# An antibody Fv against an archaeal Spt4/RpoE2 protein

The target is an archaeal Spt4/RpoE2 zinc finger domain-containing protein, possibly a single domain of it. The site combines largely hydrophobic strand residues with loops rich in charged side chains.

Target sequence: MIQKSGSYLACLECRRVFQKSQLKRQKKEANEQKLKCPYCGSTRFTNKFTNLILCLDPEKAQITEEIEPKIKKPGIYAFFLE

Starting Fv: VH: QVQLQESGPGLVKPSETLSLTCTVSGGSVSGRTHLWGWIRQPPGKGLEWIGSIYYKGNTNYNPSLKSRVTISVDTSKNQFSLKMNSMTAADTAVYYCARLGGIRRPSSGIFSDVRIYYWGQGTLVTVSS VL: QSALTQPPSVSGAPGQRVAISCTGSSAIISAENGVHWYQQLPRTAPKLLIYGNSVRFSGVPDRFSGSQSGTSASLVITGLQPEDEADYFCQSWDTSLNAVVFGTGTKVTVL

Folding the sequences together gives this model.
Amino acid sequence: MIQKSGSYLACLECRRVFQKSQLKRQKKEANEQKLKCPYCGSTRFTNKFTNLILCLDPEKAQITEEIEPKIKKPGIYAFFLE
Amino acid sequence: QVQLQESGPGLVKPSETLSLTCTVSGGSVSGRTHLWGWIRQPPGKGLEWIGSIYYKGNTNYNPSLKSRVTISVDTSKNQFSLKMNSMTAADTAVYYCARLGGIRRPSSGIFSDVRIYYWGQGTLVTVSS
Amino acid sequence: QSALTQPPSVSGAPGQRVAISCTGSSAIISAENGVHWYQQLPRTAPKLLIYGNSVRFSGVPDRFSGSQSGTSASLVITGLQPEDEADYFCQSWDTSLNAVVFGTGTKVTVL
């Protein structure tokens, strides 16, 4: 089985970035029809995104005020999505 | 949590210009993923998007209203505003300011898939002689 | 047809399920744009209920759910309660006009 390492998807609704392999594994384990964002439950993703930020502490990070919807958990987020 | 408050006159004479201001608190107008917009609702009727502005000054207007609408932002006051010329009785409505969000596409620089995350309380504007 | 169309009203008894449809053209409801839903209680501003077809906004009960298929979207309320009596609007993005488009609105009545 050939697996493409390093491929990433961003959730279109919460902007959080995930490894595509993680999302595929979760879909298979849950026996679901679509990839699902583990943070917000959205099924909408993109592989075209830019301006990544790392949020370590959302309660202290100034950047959380600049992102819609507001970041509530640590993670990697994309500012711009296609 | 962000809060939005409309201010301005509740009564406007026909043919005159409506001028409304929205004061933003609990957040900054300068968010990179935020749009700031105006929506109106005639009494007992549906919602109509008027337009939006990005804090750097880029605007987007409802095509049916574009010829008489100006939206502006003042980052030093954390406010944005609406001017609408040539008011008529058909423009009587509750006017809401709002914080919107969307997807900013790098290829075009234009926001898309725009939705409204937070609404102001609304202010009734009546156009009457 | 350039608008999002909703039924003018739906009703249900407490505890029942109601569904509100939202139908538009492929330029308005498509895979590239989400459908968003707002609840407007009497004499209040609208508030965001569901965005991106199916994501509940903060504080929204799980008896509210949304979905999209083809050129149609649906808001479902299960376990209908008296406080759910309100107007509900769908909303999407018209990519060809670069414009926000609202649905015609649906009044939910709790019997």
């Amino acid at each position: 089985m050939i697996q493409k390492s390093g491929s990433y998807l961003a959730c279109l609704e919460c902007r959080r970035v995930f490894q595509k392999s993680q999302l595929k594994r979760q879909k298979k384990e849950a026996n679901e029809q679509k990839l699902k964002c583990p943070y917000c439950g959205s099924t909408r993703f993109t592989n075209k995104f830019t301006n990544l930020i790392l949020c370590l502490d959302p309660e202290k990070a100034q950047i959380t005020e600049e992102i819609e919807p507001k970041i509530k958990k640590p993670g990697i987020y994309a500012f711009f999505l296609e | 949590q962000v809060q939005l408050q409309e201010s301005g006159p509740g009564l406007v004479k026909p043919s005159e210009t409506l001028s409304l201001t929205c004061t933003v608190s609990g957040g900054s107008v300068s968010g990179r993923t935020h749009l700031w917009g105006w929506i109106r609702q005639p009494p007992g009727k549906g919602l109509e998007w008027i337009g939006s502005i990005y804090y750097k000054g880029n605007t987007n207007y409802n095509p049916s209203l574009k010829s008489r609408v100006t939206i502006s932002v003042d980052t030093s006051k954390n406010q944005f505003s609406l001017k609408m010329n040539s008011m008529t009785a058909a423009d009587t409505a509750v006017y809401y300011c709002a914080r919107l969000g969307g997807i900013r596409r790098p290829s075009s620089g234009i926001f898309s898939d725009v939705r409204i995350y937070y609404w102001g309380q609304g202010t009734l504007v009546t156009v009457s002689s | 047809q350039s608008a999002l169309t909703q039924p003018p009203s739906v009703s249900g008894a407490p505890g029942q399920r109601v569904a509100i449809s939202c139908t538009g053209s492929s330029a308005i409801i498509s895979a590239e744009n989400g459908v968003h839903w707002y609840q407007q209680l009497p004499r209040t501003a609208p508030k965001l209920l569901i965005y991106g077809n199916s994501v509940r906004f903060s504080g929204v009960p799980d008896r509210f759910s949304g979905s999209q298929s083809g050129t149609s979207a649906s808001l479902v309320i299960t376990g209908l309660q008296p406080e759910d009596e309100a107007d509900y609007f769908c909303q999407s993005w018209d990519t060809s006009l670069n414009a926000v488009v609202f649905g015609t609105g649906t009044k939910v009545t709790v019997l």

All structures and binding outcomes here are computed, not measured. Numbering is sequential along each chain; binder residues are labelled VH or VL, and unlabelled ones are the target's. Each candidate is compared with its parent sequence, the best so far, and only improvements carry forward.

## The acidic loop and the Arg44 edge

Candidate 1 has serine in place of VH Arg99, which forms a salt bridge with Glu68, and glutamate in place of VL Val55, which lies against Glu13, Cys40 and Ser42. Predicted binding is weaker. No reliable pose emerges, but both replacements make the binder more negative near target glutamates, a plausible cost.

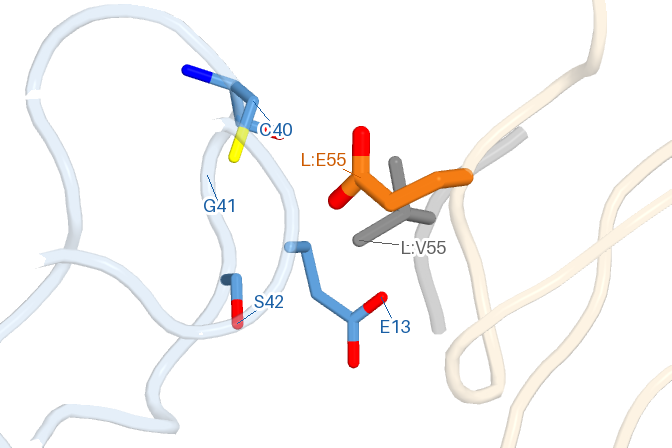
Glutamate in place of VL Val55 near Glu13, Cys40 and Ser42, with the old side chain gray, the new orange and target residues blue. Here and below, any dashes link polar atoms that lie close in one sampled model; the text follows the consensus of the predictions, so the two can differ.

Candidate 2 puts histidine in place of VH Gly26, which grazes Glu65, and lysine in place of VH Tyr117, which rests on Glu68 and Pro69. Predicted affinity decreases. The docking is uncertain, though losing the aromatic packing may contribute.

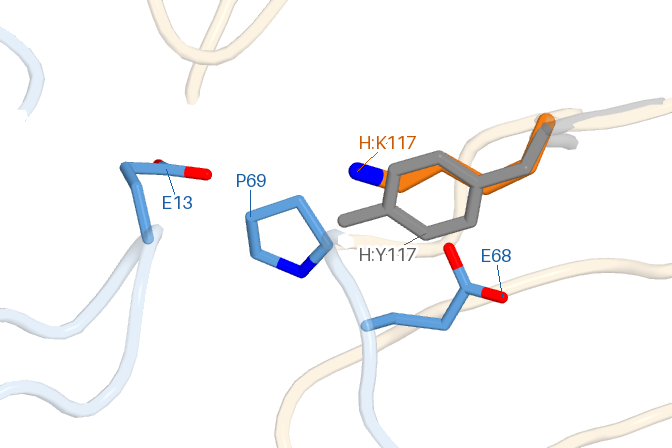
Lysine in place of VH Tyr117, near Glu68 and Pro69.

Candidate 3 carries methionine in place of VH Leu100, which lacks steady target contact, and glycine in place of VL Asn33, which brushes Arg44. The pair is predicted to be tolerated, without gain, and the parent sequence stays. Both positions remain peripheral, probably explaining the indifference.

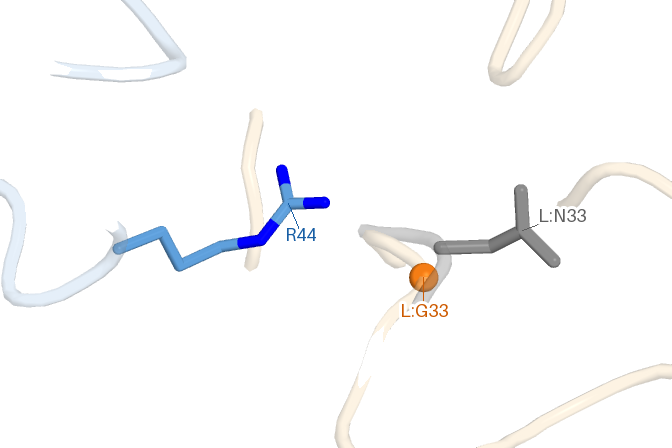
Glycine in place of VL Asn33, near Arg44.

Candidate 4 has lysine in place of VH Gly31, which skims Glu66, and alanine in place of VH Arg115, which pairs with Glu13 close to Arg44. Predicted binding is much weaker. Alanine cannot keep the salt bridge, a possible cause, though no dependable pose confirms it.

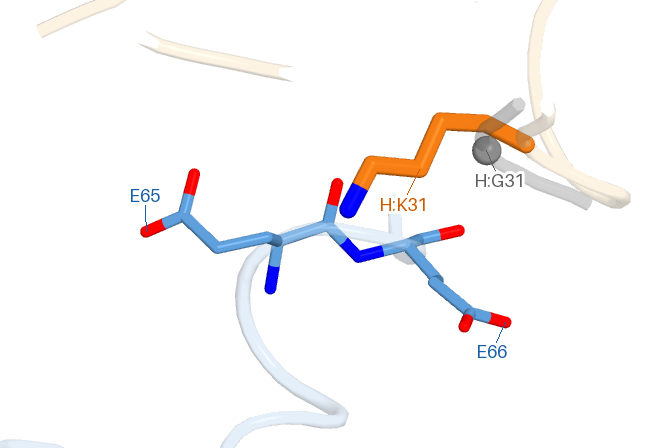
Lysine in place of VH Gly31 near Glu65 and Glu66, with the variant overlaid on the earlier pose.

Candidate 5 puts phenylalanine in place of VH His34, which hydrogen-bonds to the Glu65 backbone and contacts Glu66, Ile67 and Glu68, and glutamate in place of VL Ala31, which grazes Arg44. Predicted affinity increases, and both replacements are kept. The phenyl ring lies on Glu66 and Glu68, VL Glu31 still only grazes Arg44, and VH Ile103 gains contact with Glu82. Ring packing or longer-range attraction to Arg44 could be responsible.

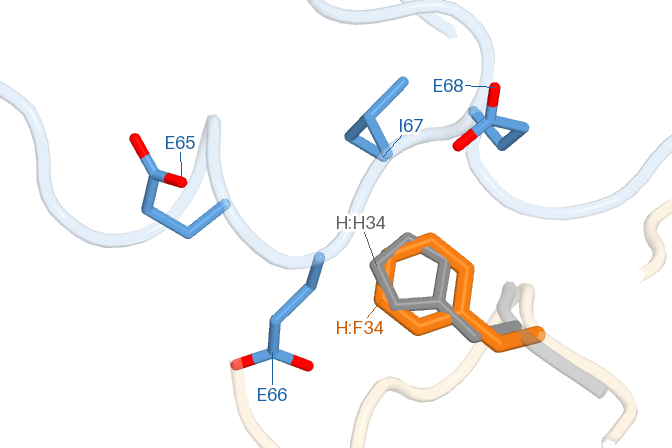
Phenylalanine in place of VH His34, beside Glu65 through Glu68.

Candidate 6 has leucine in place of VH Phe34, the ring on Glu66 and Glu68, and histidine in place of VL Gly52, which scarcely reaches Glu13 and Arg44. This is predicted to be damaging. Histidine contacts both its neighbours and hydrogen-bonds to Arg44, but leucine retains only Glu66, and VH Ile103 leaves Leu81 and Glu82. The losses apparently outweigh the gains.

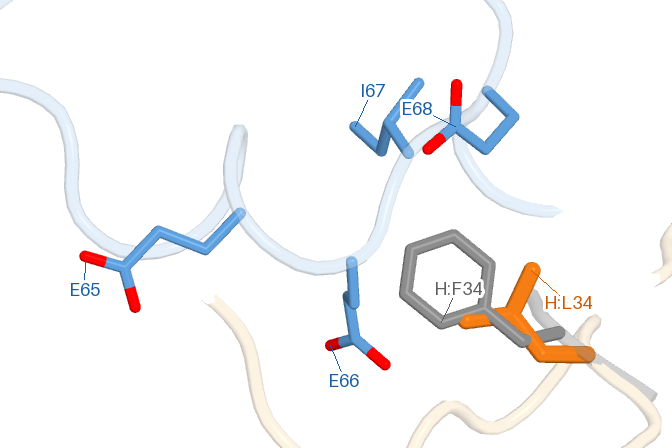
Leucine in place of VH Phe34, beside Glu65 through Glu68.

Candidate 7 combines arginine in place of VH Phe34 and lysine in place of VH Tyr117, both rings touching Glu68, with glutamate in place of VL Asn33, at the fringe of Arg44. Predicted affinity decreases sharply. No pose is trustworthy, but the result suggests that positive charge cannot substitute for rings on this acidic loop.

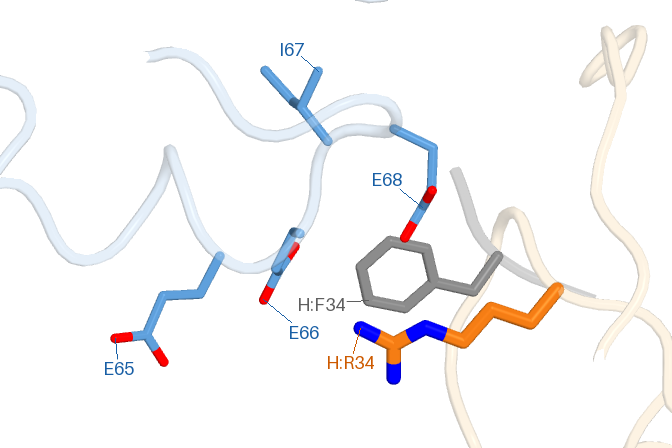
Arginine in place of VH Phe34, beside Glu65 through Glu68.

## The strand surface and its neighbouring loops

Candidate 8 has asparagine in place of VH Arg104, which rests on Phe80 and shares a backbone hydrogen bond with Leu81, and isoleucine in place of VL Gly52, which skims Glu13 and Arg44. Predicted binding is far weaker. With the binder's placement uncertain, lost strand packing and crowding by isoleucine are both possible causes.

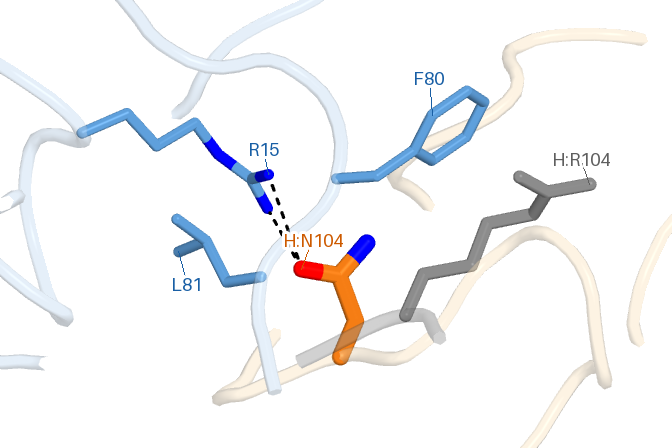
Asparagine in place of VH Arg104, near Phe80 and Leu81.

Candidate 9 puts serine in place of VH Gly102, whose backbone hydrogen-bonds to Arg15; valine in place of VH Pro106, which contacts Thr50, Phe80 and Glu82; and leucine in place of VL Gly52, near Glu13 and Arg44. Predicted affinity decreases. Leucine meets Glu13, but serine hardly reaches Arg15 and valine has no steady partner, suggesting a less well seated CDR-H3.

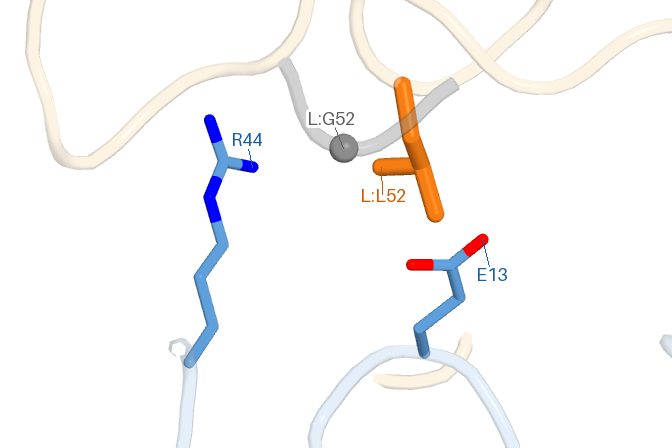
Leucine in place of VL Gly52, near Glu13 and Arg44.

Candidate 10 carries tryptophan in place of VL Gly34, which brushes Arg44, and lysine in place of VL Tyr51, which lies on Glu13 and Pro69. The combination is predicted to be damaging. Tryptophan contacts Leu12 and Arg44, and lysine forms a salt bridge with Glu13. These may not repay the loss of tyrosine packing and of VH Arg104's hold on Phe80 and Leu81.

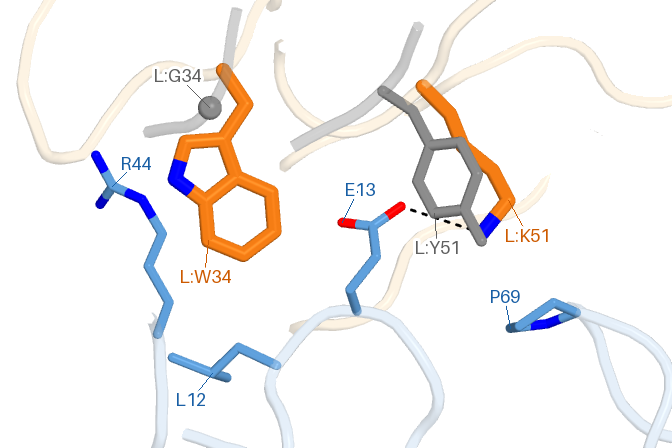
Tryptophan in place of VL Gly34 and lysine in place of VL Tyr51, near Leu12, Glu13, Arg44 and Pro69.

Candidate 11 has phenylalanine in place of VH Arg32, which pairs with Glu66 and touches Phe79, and glutamate in place of VH Tyr117, the ring on Glu68 and Pro69. Predicted affinity decreases greatly. No convincing complex forms, perhaps because a salt bridge disappears while an acid arrives beside Glu68.

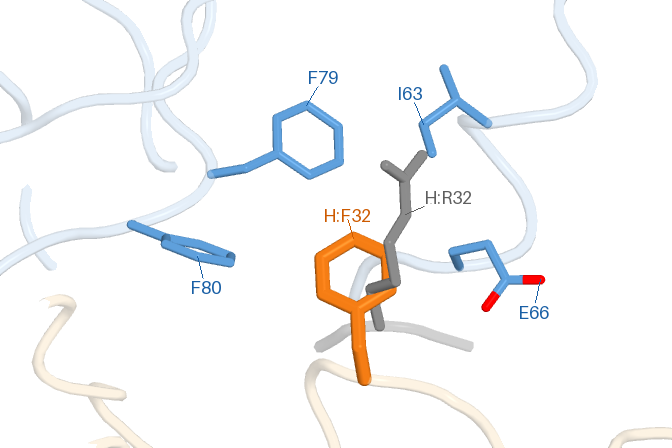
Phenylalanine in place of VH Arg32, near Glu66 and Phe79.

Candidate 12 puts serine in place of VH Thr33, which contacts Arg15, Phe79 and the Glu66 and Glu68 backbones; leucine in place of VH Gly31, which has no steady contact; and lysine in place of VH Tyr117, on Glu68 and Pro69. Predicted binding is much weaker, and the pose is unresolved. Every candidate lacking VH Tyr117 has suffered, suggesting that its ring matters, although none changes it alone.

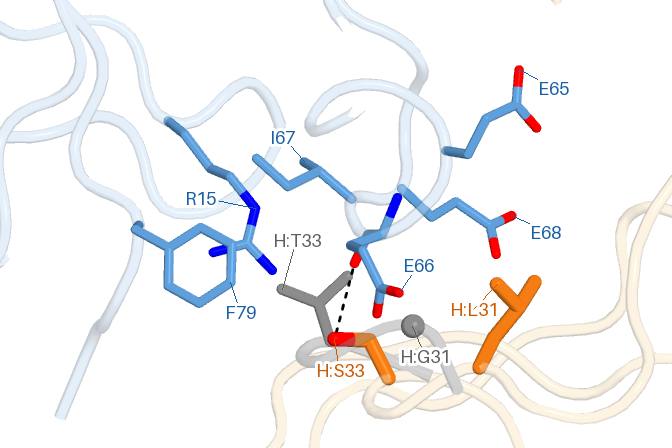
Serine in place of VH Thr33 and leucine in place of VH Gly31, near Arg15, Glu66 and Phe79.

Candidate 13 has leucine in place of VH Ile103, which touches Leu12, Leu81 and Glu82; serine in place of VH Arg115, the partner of Glu13; and tryptophan in place of VL Tyr51, on Glu13 and Pro69. The set is predicted to be severely damaging. There is no reliable pose to interpret, but removal of the Glu13 salt bridge is again a suspect.

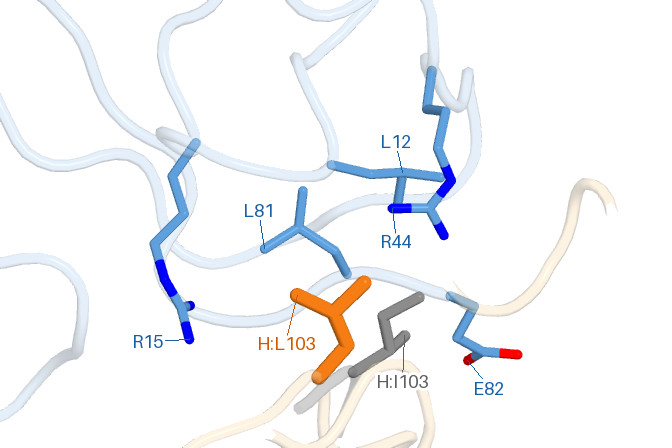
Leucine in place of VH Ile103, near Leu12, Leu81 and Glu82.

## The VH loops between Glu65 and Glu82

Candidate 14 carries leucine in place of VH Arg32, which pairs with Glu66 and touches Phe79, and tyrosine in place of VH Phe34, on Glu66 and Glu68. Predicted binding is weaker. Tyrosine adds a hydrogen bond to the Glu65 backbone, while leucine still touches Glu66 and Phe79 but forfeits the salt bridge, possibly the larger effect.

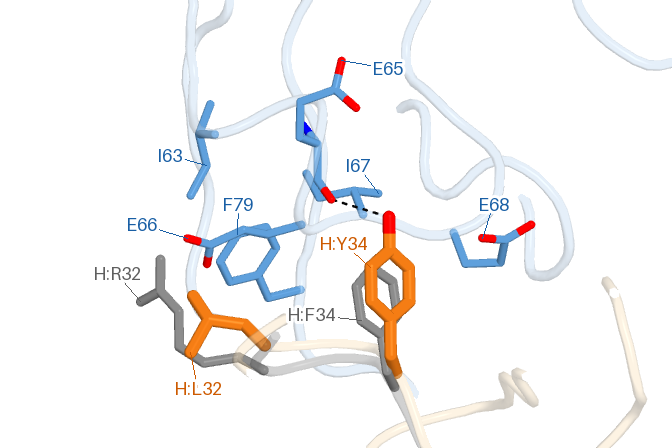
Tyrosine in place of VH Phe34 and leucine in place of VH Arg32, near Glu65, Glu66, Glu68 and Phe79.

Candidate 15 puts leucine in place of VH Pro106, which contacts Thr50, Phe80 and Glu82, and isoleucine in place of VH Val114, which has no steady contact. The pair is predicted to be advantageous and joins the parent sequence. Leucine only brushes Glu82, isoleucine still lacks a partner, VH Ile103 gains Arg15, and VH Arg104 trades Phe80 and Leu81 for Leu12. These contacts do not readily explain the gain.

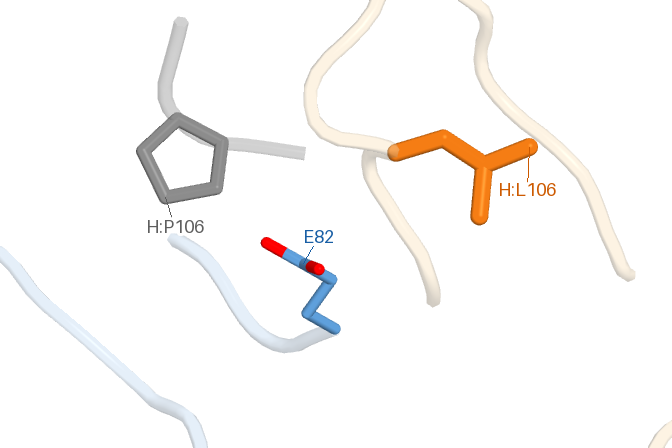
Leucine in place of VH Pro106 near Glu82, with the old binder overlaid on the new pose.

Candidate 16 has tryptophan in place of VH Thr33, which contacts Arg15, Phe79 and the Glu66 backbone; tyrosine in place of VH Arg99, paired with Glu68; and threonine in place of VL Val55, against Glu13, Cys40 and Ser42. Predicted binding is stronger, and all three are kept.

Tryptophan spans Asn51, Ile67, Phe79 and Phe80, while tyrosine rests on Glu68 and hydrogen-bonds to the Glu66 and Glu68 backbones. Threonine makes only glancing contacts, and VH Arg32 moves its salt bridge to Glu65. Broader aromatic packing is a likely contributor, though no replacement is isolated.

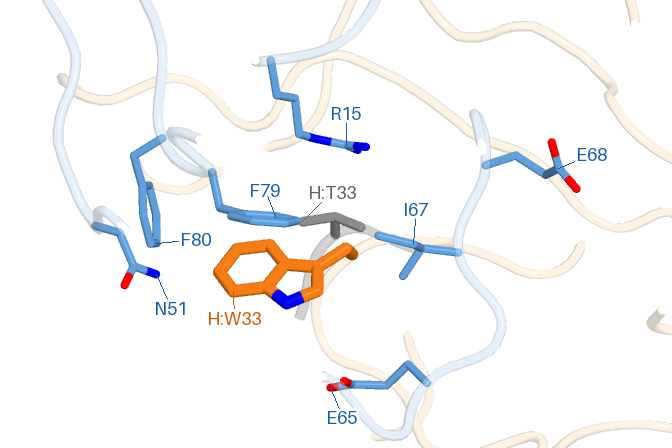
Tryptophan in place of VH Thr33, near Asn51, Ile67, Phe79 and Phe80.

Candidate 17 puts arginine in place of VH Tyr99, on Glu66 and Glu68, and proline in place of VH Leu106, which now contacts Lys48, Thr50 and Phe80 and hydrogen-bonds through its backbone to Leu81 and Glu82. Predicted affinity decreases steeply. Arginine regains the Glu68 salt bridge but sits near positive Lys70, while proline touches Phe80, Leu81 and Glu82 without those hydrogen bonds. Repulsion and proline's lack of a backbone NH may both count.

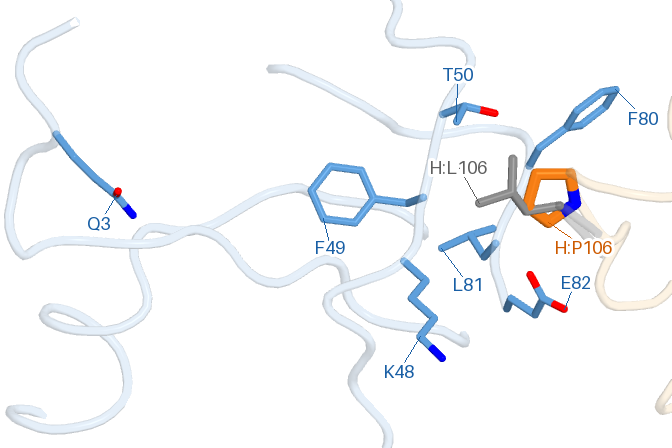
Proline in place of VH Leu106, near Lys48, Thr50 and Phe80 through Glu82.

## The whole interface

Candidate 16 is the best overall, with far stronger predicted binding than the starting Fv. Its replacements are VH Trp33, VH Phe34, VH Tyr99, VH Leu106, VH Ile114, VL Glu31 and VL Thr55.

Final Fv: VH: QVQLQESGPGLVKPSETLSLTCTVSGGSVSGRWFLWGWIRQPPGKGLEWIGSIYYKGNTNYNPSLKSRVTISVDTSKNQFSLKMNSMTAADTAVYYCAYLGGIRRLSSGIFSDIRIYYWGQGTLVTVSS VL: QSALTQPPSVSGAPGQRVAISCTGSSAIISEENGVHWYQQLPRTAPKLLIYGNSTRFSGVPDRFSGSQSGTSASLVITGLQPEDEADYFCQSWDTSLNAVVFGTGTKVTVL

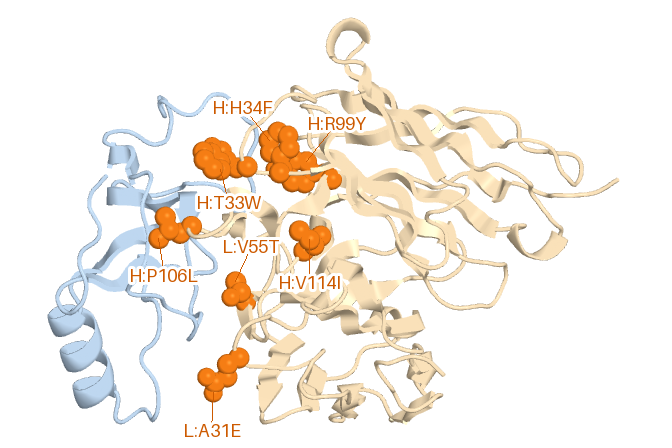
The final complex, with the target pale blue, the binder pale orange and side chains that differ from the start as orange spheres.

The predictions favor aromatic side chains along the acidic Glu65 to Pro69 loop: VH Phe34, VH Tyr99, VH Tyr117 and VL Tyr51, with VH Trp33 reaching across to Phe79 and Phe80. On the strand surface they favor aliphatic VH Ile103 and VH Leu106, supported by CDR-H3 backbone hydrogen bonds. Charge appears most useful in specific pairs: VH Arg32 with Glu65, VH Arg115 with Glu13, and the never-varied VH Asp113 with Arg44.

Because replacements always come in groups, single-position advice is inference. The predictions argue against exchanging interface rings for charged residues, removing those paired arginines, or enlarging VL Gly34 and VL Gly52, even where the added bulk makes new contacts.